Nanobody substitutions against a Streptomyces peptidoglycan-binding protein

The surface this nanobody covers is mostly helical, with a few loop residues, and mixes hydrophobic side chains with charged ones. It belongs to a peptidoglycan-binding protein from an unclassified Streptomyces, and the sequence here may be just one domain.

Target: MLSVGSRGPDVVDLQQRLQGIGLYTGAADGYFDVSLQTALRRYQTARNIPQEDGAYGPLTRVVLTAETG

Starting nanobody: QVQLVESGGGSVQAGGSLRLSCVASGDTLSIIVMGWFRQAPGKEREGVAALRVSTGRTYYADSVKGRFTVSLDNAKNTVYLQMNSLKPEDTALYYCAALLRGSGPYRILNYKLYWGQGTQVTVSA

Here is the predicted structure of the unmutated complex.
């Protein structure tokens, strides 16, 4: 599960996927900051996924990966 | 709106196999993703497998890769989950889900994820 403060290539992948659907406008720099958290919450609200609220877990990962793949 | 009806759950011993089915009805032309999710007792719901309808591409949780296969019969609006080499930790309520394309303003934000009612899978040691 990724959240604010997480770093690495999985964060880059998340950033790129949210950029691709227009919800994240920051850099895909591999650092999970508050702006990425805000974009992720907006996605989760739109998809009715309240369980992971601002964290990138196994539920959001499958939905976002399938949507953007 | 779409309705999703799961079937094929049941009890099986470890190492066994089951095949789940999910039939979609209603606004099926708007479906862009169909998938399977599960929730074990005392745990949060998690994604298991998904399929993108337009390309047929499939996506799997690491815990089920190589054991589970998701597939789609477009003519029947039915998604399947073939579960092989089942383990006790696969015991859960399995939900079918469909992501539907939205319309009107804020198109991406209008996409909706719809859920079935679930089918129980129980794997004994």
């Amino acid at each position: 599960m990724l959240s604010v403060g997480s770093r690495g290539p999985d964060v880059v992948d998340l950033q790129q996927r949210l950029q691709g659907i227009g919800l994240y406008t920051g850099a895909a720099d591999g650092y999970f900051d508050v702006s990425l958290q805000t974009a992720l919450r907006r996605y989760q609200t739109a998809r009715n996924i309240p369980q992971e609220d601002g964290a990138y877990g196994p539920l959001t990962r499958v939905v976002l990966t399938a949507e953007t793949g | 709106q779409v309705q999703l009806v799961e079937s094929g759950g049941g009890s099986v011993q470890a190492g066994g196999s089951l095949r789940l089915s999910c039939v979609a009805s209603g606004d099926t032309l708007s479906i862009i993703v169909m998938g399977w999710f599960r929730q074990a007792p005392g745990k949060e719901r998690e994604g298991v497998a998904a399929l993108r309808v337009s390309t047929g591409r499939t996506y799997y949780a690491d815990s089920v890769k190589g054991r589970f296969t998701v597939s789609l019969d477009n003519a029947k609006n039915t998604v399947y989950l073939q579960m092989n080499s089942l383990k006790p930790e696969d015991t859960a309520l399995y939900y079918c889900a469909a992501l539907l394309r939205g319309s009107g303003p804020y198109r991406i934000l209008n996409y909706k994820l719809y859920w079935g009612q679930g089918t129980q899978v129980t794997v004994s040691a």

Every structure and every change in binding below is a computed prediction, with no measurement to confirm it. Numbering runs sequentially along each chain and follows no antibody scheme. Substitutions are always in the binder, and each mutant is built on and compared with the incumbent, meaning the best design so far.

The first mutant combines R57Y and Y59P in CDR2 with L113S in CDR3. Arg57 hydrogen-bonds to the backbone of target Gly69, Tyr59 lies against target Thr65, Ala66 and Gly69, and Leu113 touches target Ile49. Predicted binding is essentially unchanged, so the starting design stays. Tyr57 rests on Gly69, Pro59 keeps Thr65 and Ala66, and Ser113 only grazes target Arg47. Some framework packing also goes, so either the lost contacts matter little or something offsets them.

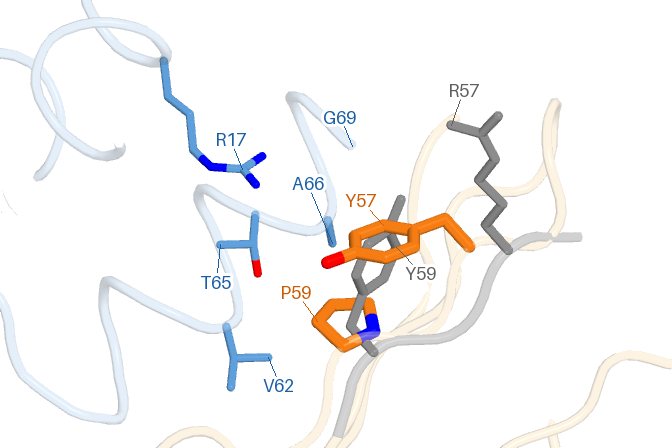
Y59P and R57Y near target Thr65, Ala66 and Gly69, with old side chains gray, new ones orange and target residues blue. Here and below, any dashes link polar atoms that lie close in one sampled model; the text goes by what most predictions agree on, which may be fewer bonds.

Y59I on its own replaces the same ring over target Thr65, Ala66 and Gly69. The modelled interface improves, making this the incumbent. Ile59 keeps Thr65 and Ala66, while binder Leu113 and Trp115 lose their packing on target Ile49 and Leu59. A compact side chain may sit better against this helix, though the contacts alone don't explain the gain.

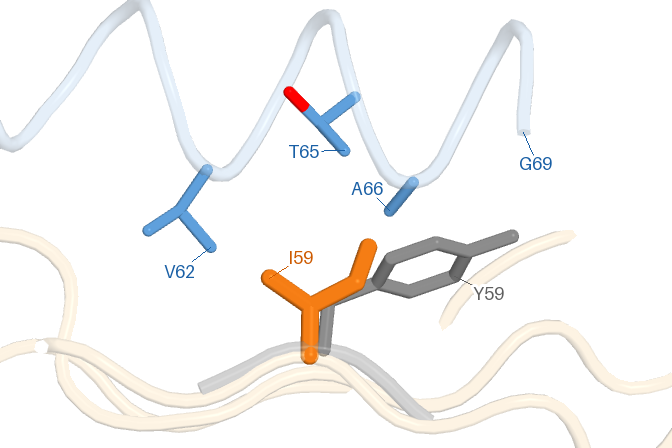
Y59I beside target Val62, Thr65, Ala66 and Gly69.

Next come A50T, I108P and L109N. Ala50 in CDR2 brushes target Val62 and Ala66. In CDR3, Ile108 packs against target Ile21 and bonds through its backbone to target Arg47, while Leu109 touches target Leu23. The mutant is far less likely to bind, by the model, and has no reliable pose. Proline restricts the backbone and asparagine removes a hydrophobic side chain, but any of the three could be responsible.

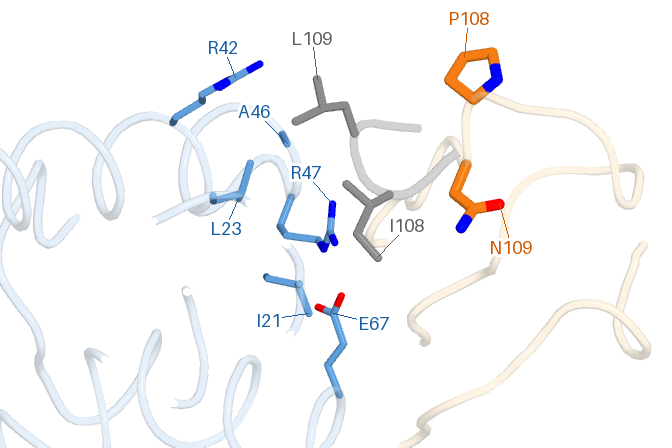
L109N and I108P overlaid on the incumbent's pose, near target Ile21, Leu23 and Arg47.

I108L with Y111F alters two CDR3 residues whose backbones bond to target Arg47. Ile108 also touches target Ile21, and Tyr111 leans on Arg47. The modelled interaction gets weaker. Leu108 keeps its hydrogen bond but loses Ile21, whereas Phe111 packs against Arg47 and target Glu67 without the backbone bond. Either loss could account for the drop.

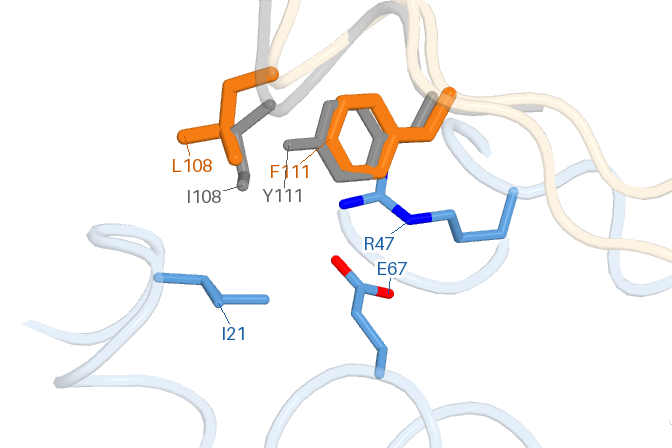
Y111F and I108L with target Ile21, Arg47 and Glu67.

V33T changes a CDR1 valine that sits against target Ala66. The modelled interface deteriorates sharply, leaving no trustworthy pose. Threonine is almost the same shape as valine, so the likely problem is putting a hydroxyl where a methyl group met a nonpolar surface.

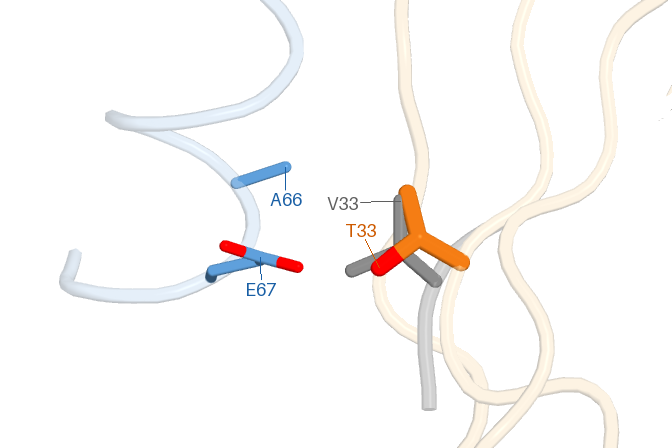
V33T next to target Ala66 and Glu67.

R52D is paired with I108L. Arg52 in CDR2 hydrogen-bonds to the backbone of target Ala66 and Glu67, and Ile108 contacts target Ile21 and Arg47. This mutant is predicted to bind much worse, and the model cannot place it with confidence. Aspartate cannot donate hydrogen bonds to backbone carbonyls and may repel Glu67, although Leu108 could contribute too.

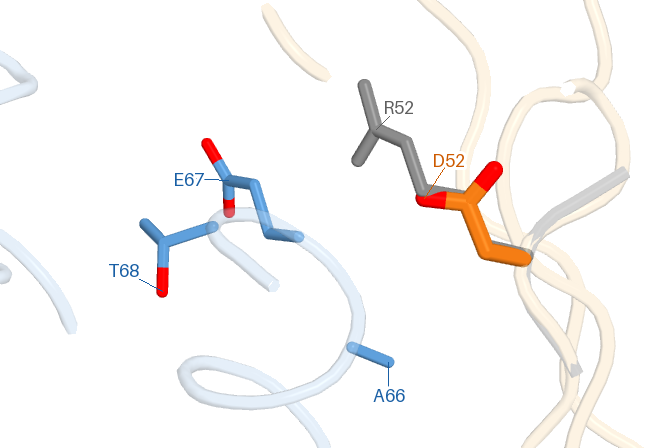
R52D overlaid on the incumbent's pose, beside target Ala66, Glu67 and Thr68.

Another mutant takes I59D, I108L and Y111P together. Ile59 covers target Thr65 and Ala66, Ile108 touches target Ile21, and both Ile108 and Tyr111 bond to target Arg47. Predicted binding is greatly reduced, with no dependable pose. A charge on a packing surface and a proline in the contact loop are both plausible causes.

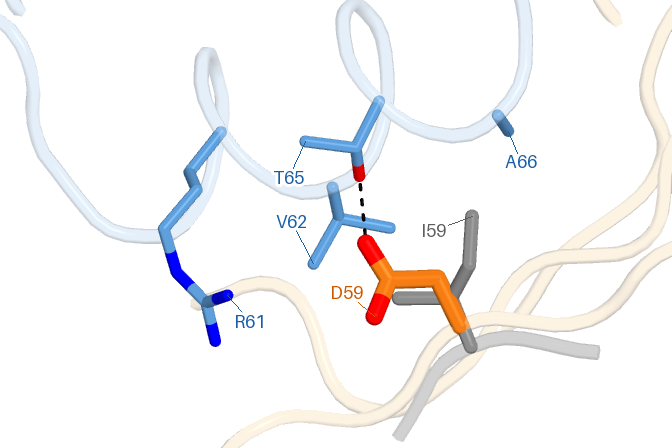
I59D among target Arg61, Val62, Thr65 and Ala66.

R52K and Y111N replace the arginine bonded to the target backbone at Ala66 and Glu67, and the tyrosine lying on target Arg47. The pair is predicted to bind better and is carried forward. Lys52 still reaches the Glu67 backbone, while Asn111 retains the Arg47 contacts and adds a hydrogen bond to Glu67. That addition may help, though neither substitution is tested alone.

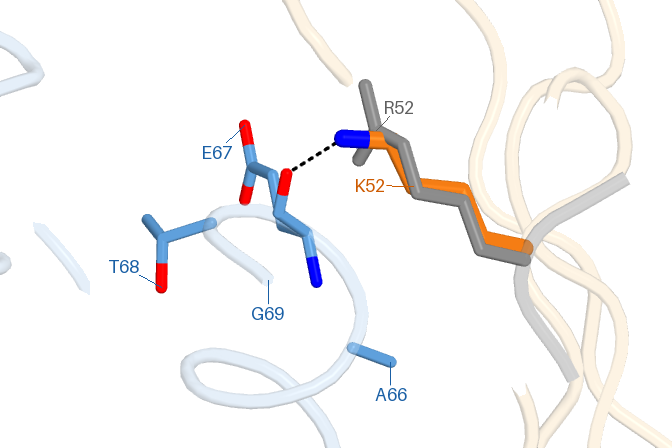
R52K with target Ala66, Glu67, Thr68 and Gly69.

I59F comes with N111D. Ile59 now touches target Val62, Thr65 and Ala66, and Asn111 links target Arg47 and Glu67. The modelled interaction gets much weaker. Phe59 trades Val62 for target Gly69, and Asp111 forms a salt bridge with Arg47 but sits close to the negative Glu67. Repulsion may outweigh the bridge, or the ring may fit poorly.

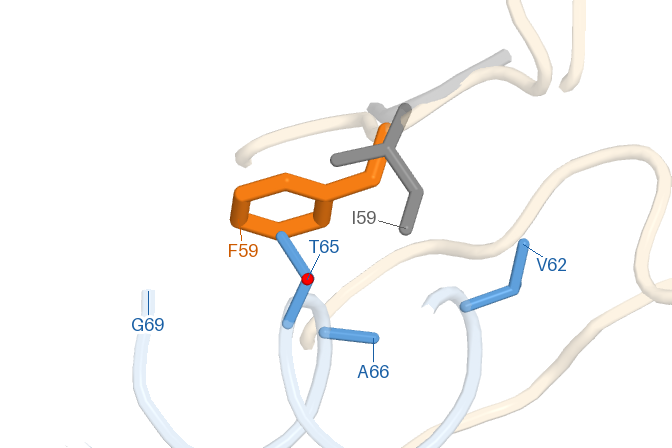
I59F against target Val62, Thr65, Ala66 and Gly69.

A50M, L99N and I108E change the alanine grazing target Val62 and Ala66, the CDR3 leucine against target Glu67, and the isoleucine at target Ile21 and Arg47. By the model, binding becomes far less likely, and no convincing pose emerges. Methionine may crowd the helix, while the other two put polar groups in place of hydrophobic packing.

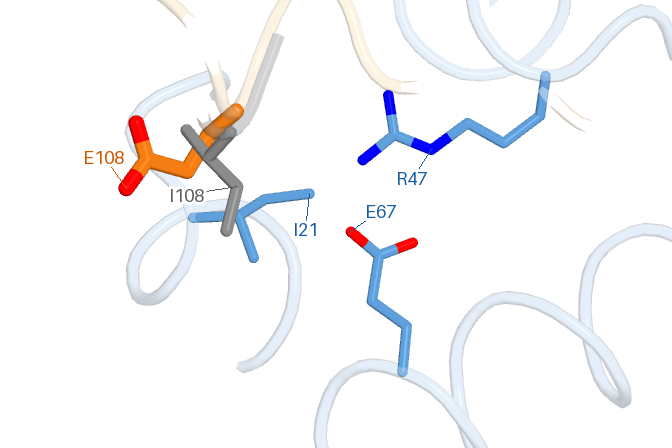
I108E near target Ile21, Arg47 and Glu67.

L99H and N111D both affect neighbours of target Glu67: Leu99 packs against it, and Asn111 bonds to it and to target Arg47. Predicted binding falls steeply, and the pose is uncertain. This again casts suspicion on an acid beside Glu67, without clearing the histidine.

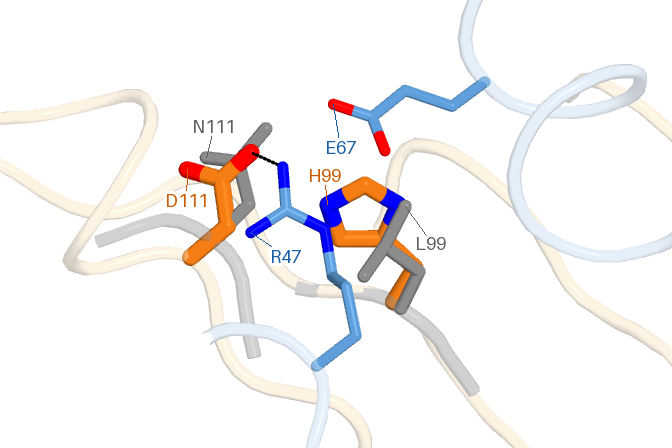
N111D and L99H with target Arg47 and Glu67.

L99M and N111R replace those same two residues at target Glu67 and Arg47. The modelled interface improves, and this becomes the incumbent. Met99 lies against both target residues. Arg111 keeps the Arg47 contacts and forms a salt bridge with Glu67, despite bringing its positive charge near Arg47. The wider packing, the bridge or both could be helping.

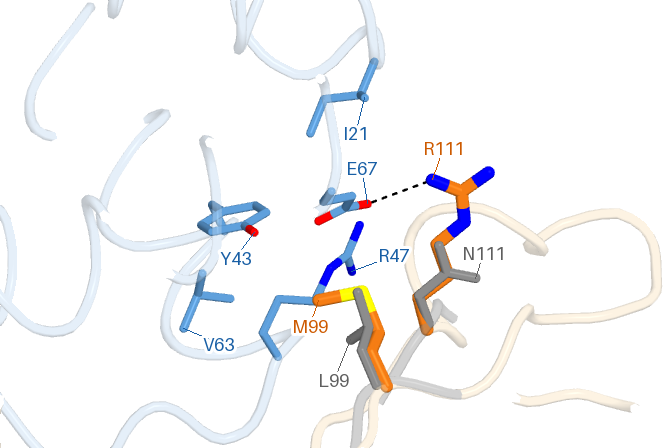
N111R and L99M among target Ile21, Tyr43, Arg47, Val63 and Glu67.

Then come K52D, R57K and R111L. Here Lys52 bonds to the target backbone at Glu67 and Gly69, Arg57 rests on Gly69, and Arg111 spans target Arg47 and Glu67. The mutant is predicted to bind far worse and finds no settled pose. Removing two positive charges near Glu67 while adding an acid is a likely reason.

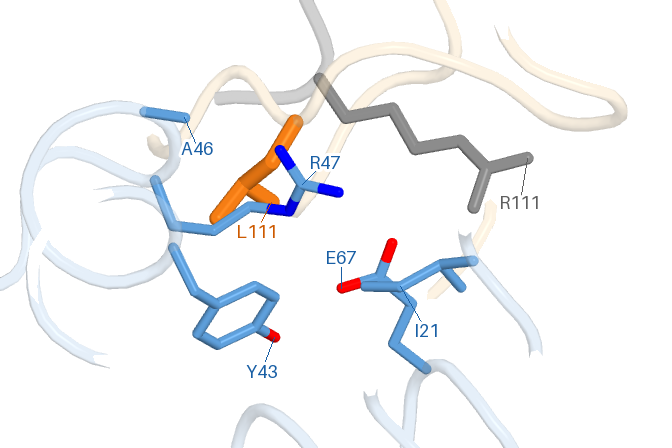
R111L overlaid on the incumbent's pose, near target Ala46, Arg47 and Glu67.

L109Y, R111W and K112D all fall in CDR3. Leu109 only skims target Leu23, Ala46 and Arg47, Arg111 pairs with target Glu67, and Lys112 bonds to the Ala46 backbone. The modelled interface deteriorates severely, with no credible placement. Two large rings and a charge reversal may be too much for this loop.

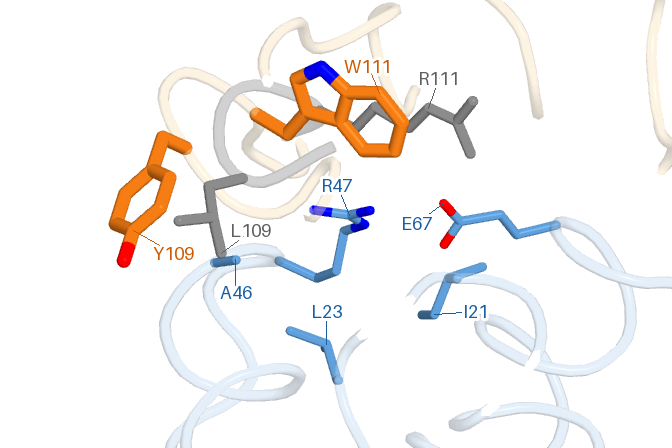
R111W and L109Y beside target Ile21, Leu23, Ala46, Arg47 and Glu67.

V33Y, K52N and K112L replace the valine on target Ala66 and the lysines bonded to the target backbone, Lys52 at Glu67 and Gly69 and Lys112 at Ala46. Predicted binding is reduced. Tyr33 touches Ala66 and Glu67, but Asn52 barely reaches Ala66 and Leu112 has no consistent partner. Framework contacts with target Gln51 also disappear, as does Arg111's packing on target Arg47. Asparagine is probably too short to stand in for Lys52.

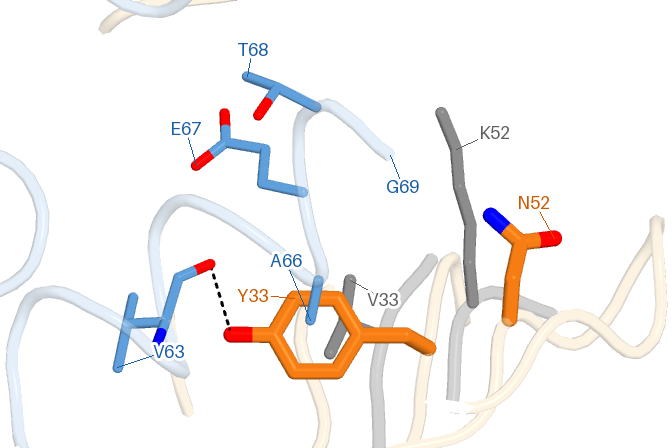
V33Y and K52N near target Ala66, Glu67 and Gly69.

R111S alone removes the side chain that lies on target Arg47 and pairs with target Glu67. The modelled interaction is about as strong as before, and the incumbent stays. Ser111 keeps only the backbone bond to Arg47. The salt bridge therefore looks dispensable, perhaps because repulsion from Arg47 was cancelling its benefit.

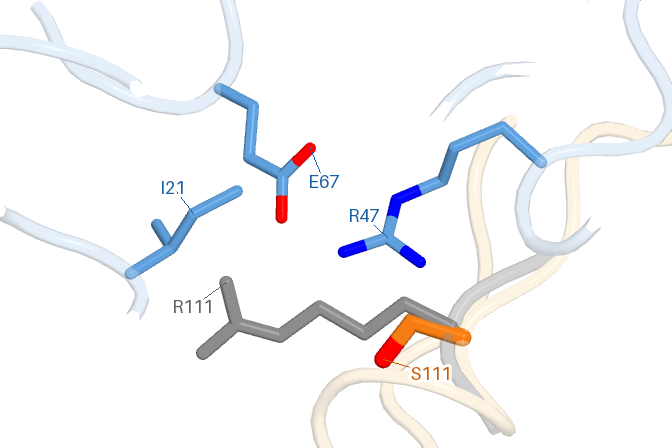
R111S with target Ile21, Arg47 and Glu67.

R111Q, K112R and L113I change consecutive CDR3 residues. Arg111 spans target Arg47 and Glu67, Lys112 bonds to target Ala46, and Leu113 now makes a backbone bond with Arg47 and touches target Val63. Predicted binding is improved, so all three are kept. Gln111 bonds to both Arg47 and Glu67, and Ile113 packs against Arg47 and Val63 without the backbone bond. Arg112 has no lasting contact, and the framework lets go of target Gln51. A neutral link between opposite charges may help, but the credit cannot be divided.

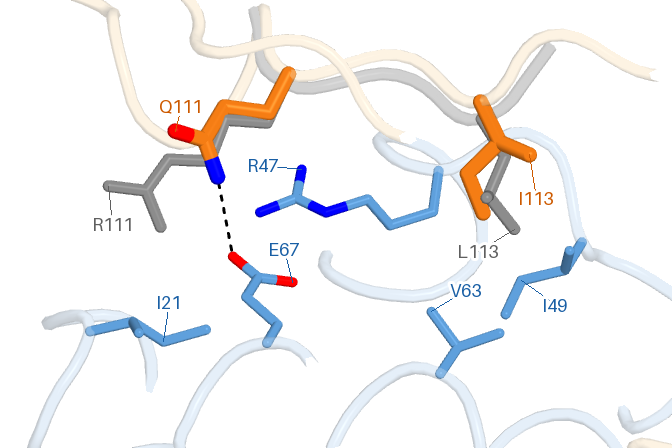
R111Q and L113I among target Arg47, Ile49, Val63 and Glu67.

A50G and I59T alter the alanine brushing target Val62 and Ala66 and the isoleucine on target Thr65 and Ala66. Predicted binding hardly moves, so neither is kept. Both new residues make the same contacts as the old, and binder Val33 and Lys52 gain packing on target Glu67. Threonine's branched shape may be enough at position 59.

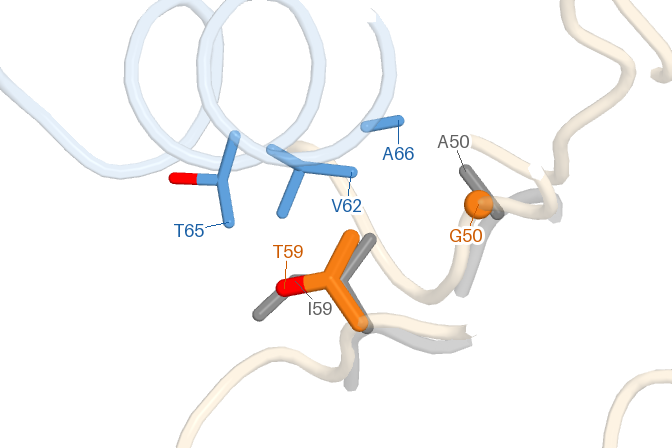
I59T and A50G beside target Val62, Thr65 and Ala66.

The best design overall carries R52K, Y59I, L99M, Y111Q, K112R and L113I. It has a confidently modelled interface and is predicted to bind far better than the start.

Final nanobody: QVQLVESGGGSVQAGGSLRLSCVASGDTLSIIVMGWFRQAPGKEREGVAALKVSTGRTIYADSVKGRFTVSLDNAKNTVYLQMNSLKPEDTALYYCAAMLRGSGPYRILNQRIYWGQGTQVTVSA

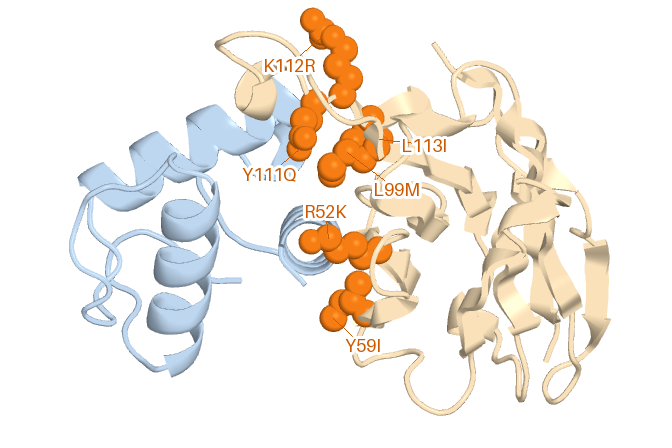
The final complex, with the target pale blue, the binder pale orange and side chains that differ from the start as orange spheres.

Along the target helix from Pro58 to Glu67, the predictions favor nonpolar packing: binder Val33 on Ala66, a compact branched residue at 59 on Thr65 and Ala66, and framework Phe37 on Leu59, Val62 and Val63. Binder Glu46 and Gly47 hold Pro58, though these framework residues are never varied. Position 50 stays small, and 52 suits a long, positive donor that reaches the target backbone around Glu67.

In CDR3, the predictions favor Ile108 against target Ile21 and Leu23, backbone bonds from 108 and 111 to target Arg47, and hydrophobic residues at 99 and 113 alongside Arg47. Position 111 accepts several polar side chains, with glutamine in the best design. The clearest thing to avoid is threonine at 33. Acids at binder positions 52, 59, 108, 111 and 112, and prolines at 108 and 111, also look unfavorable, though each appears only with other substitutions.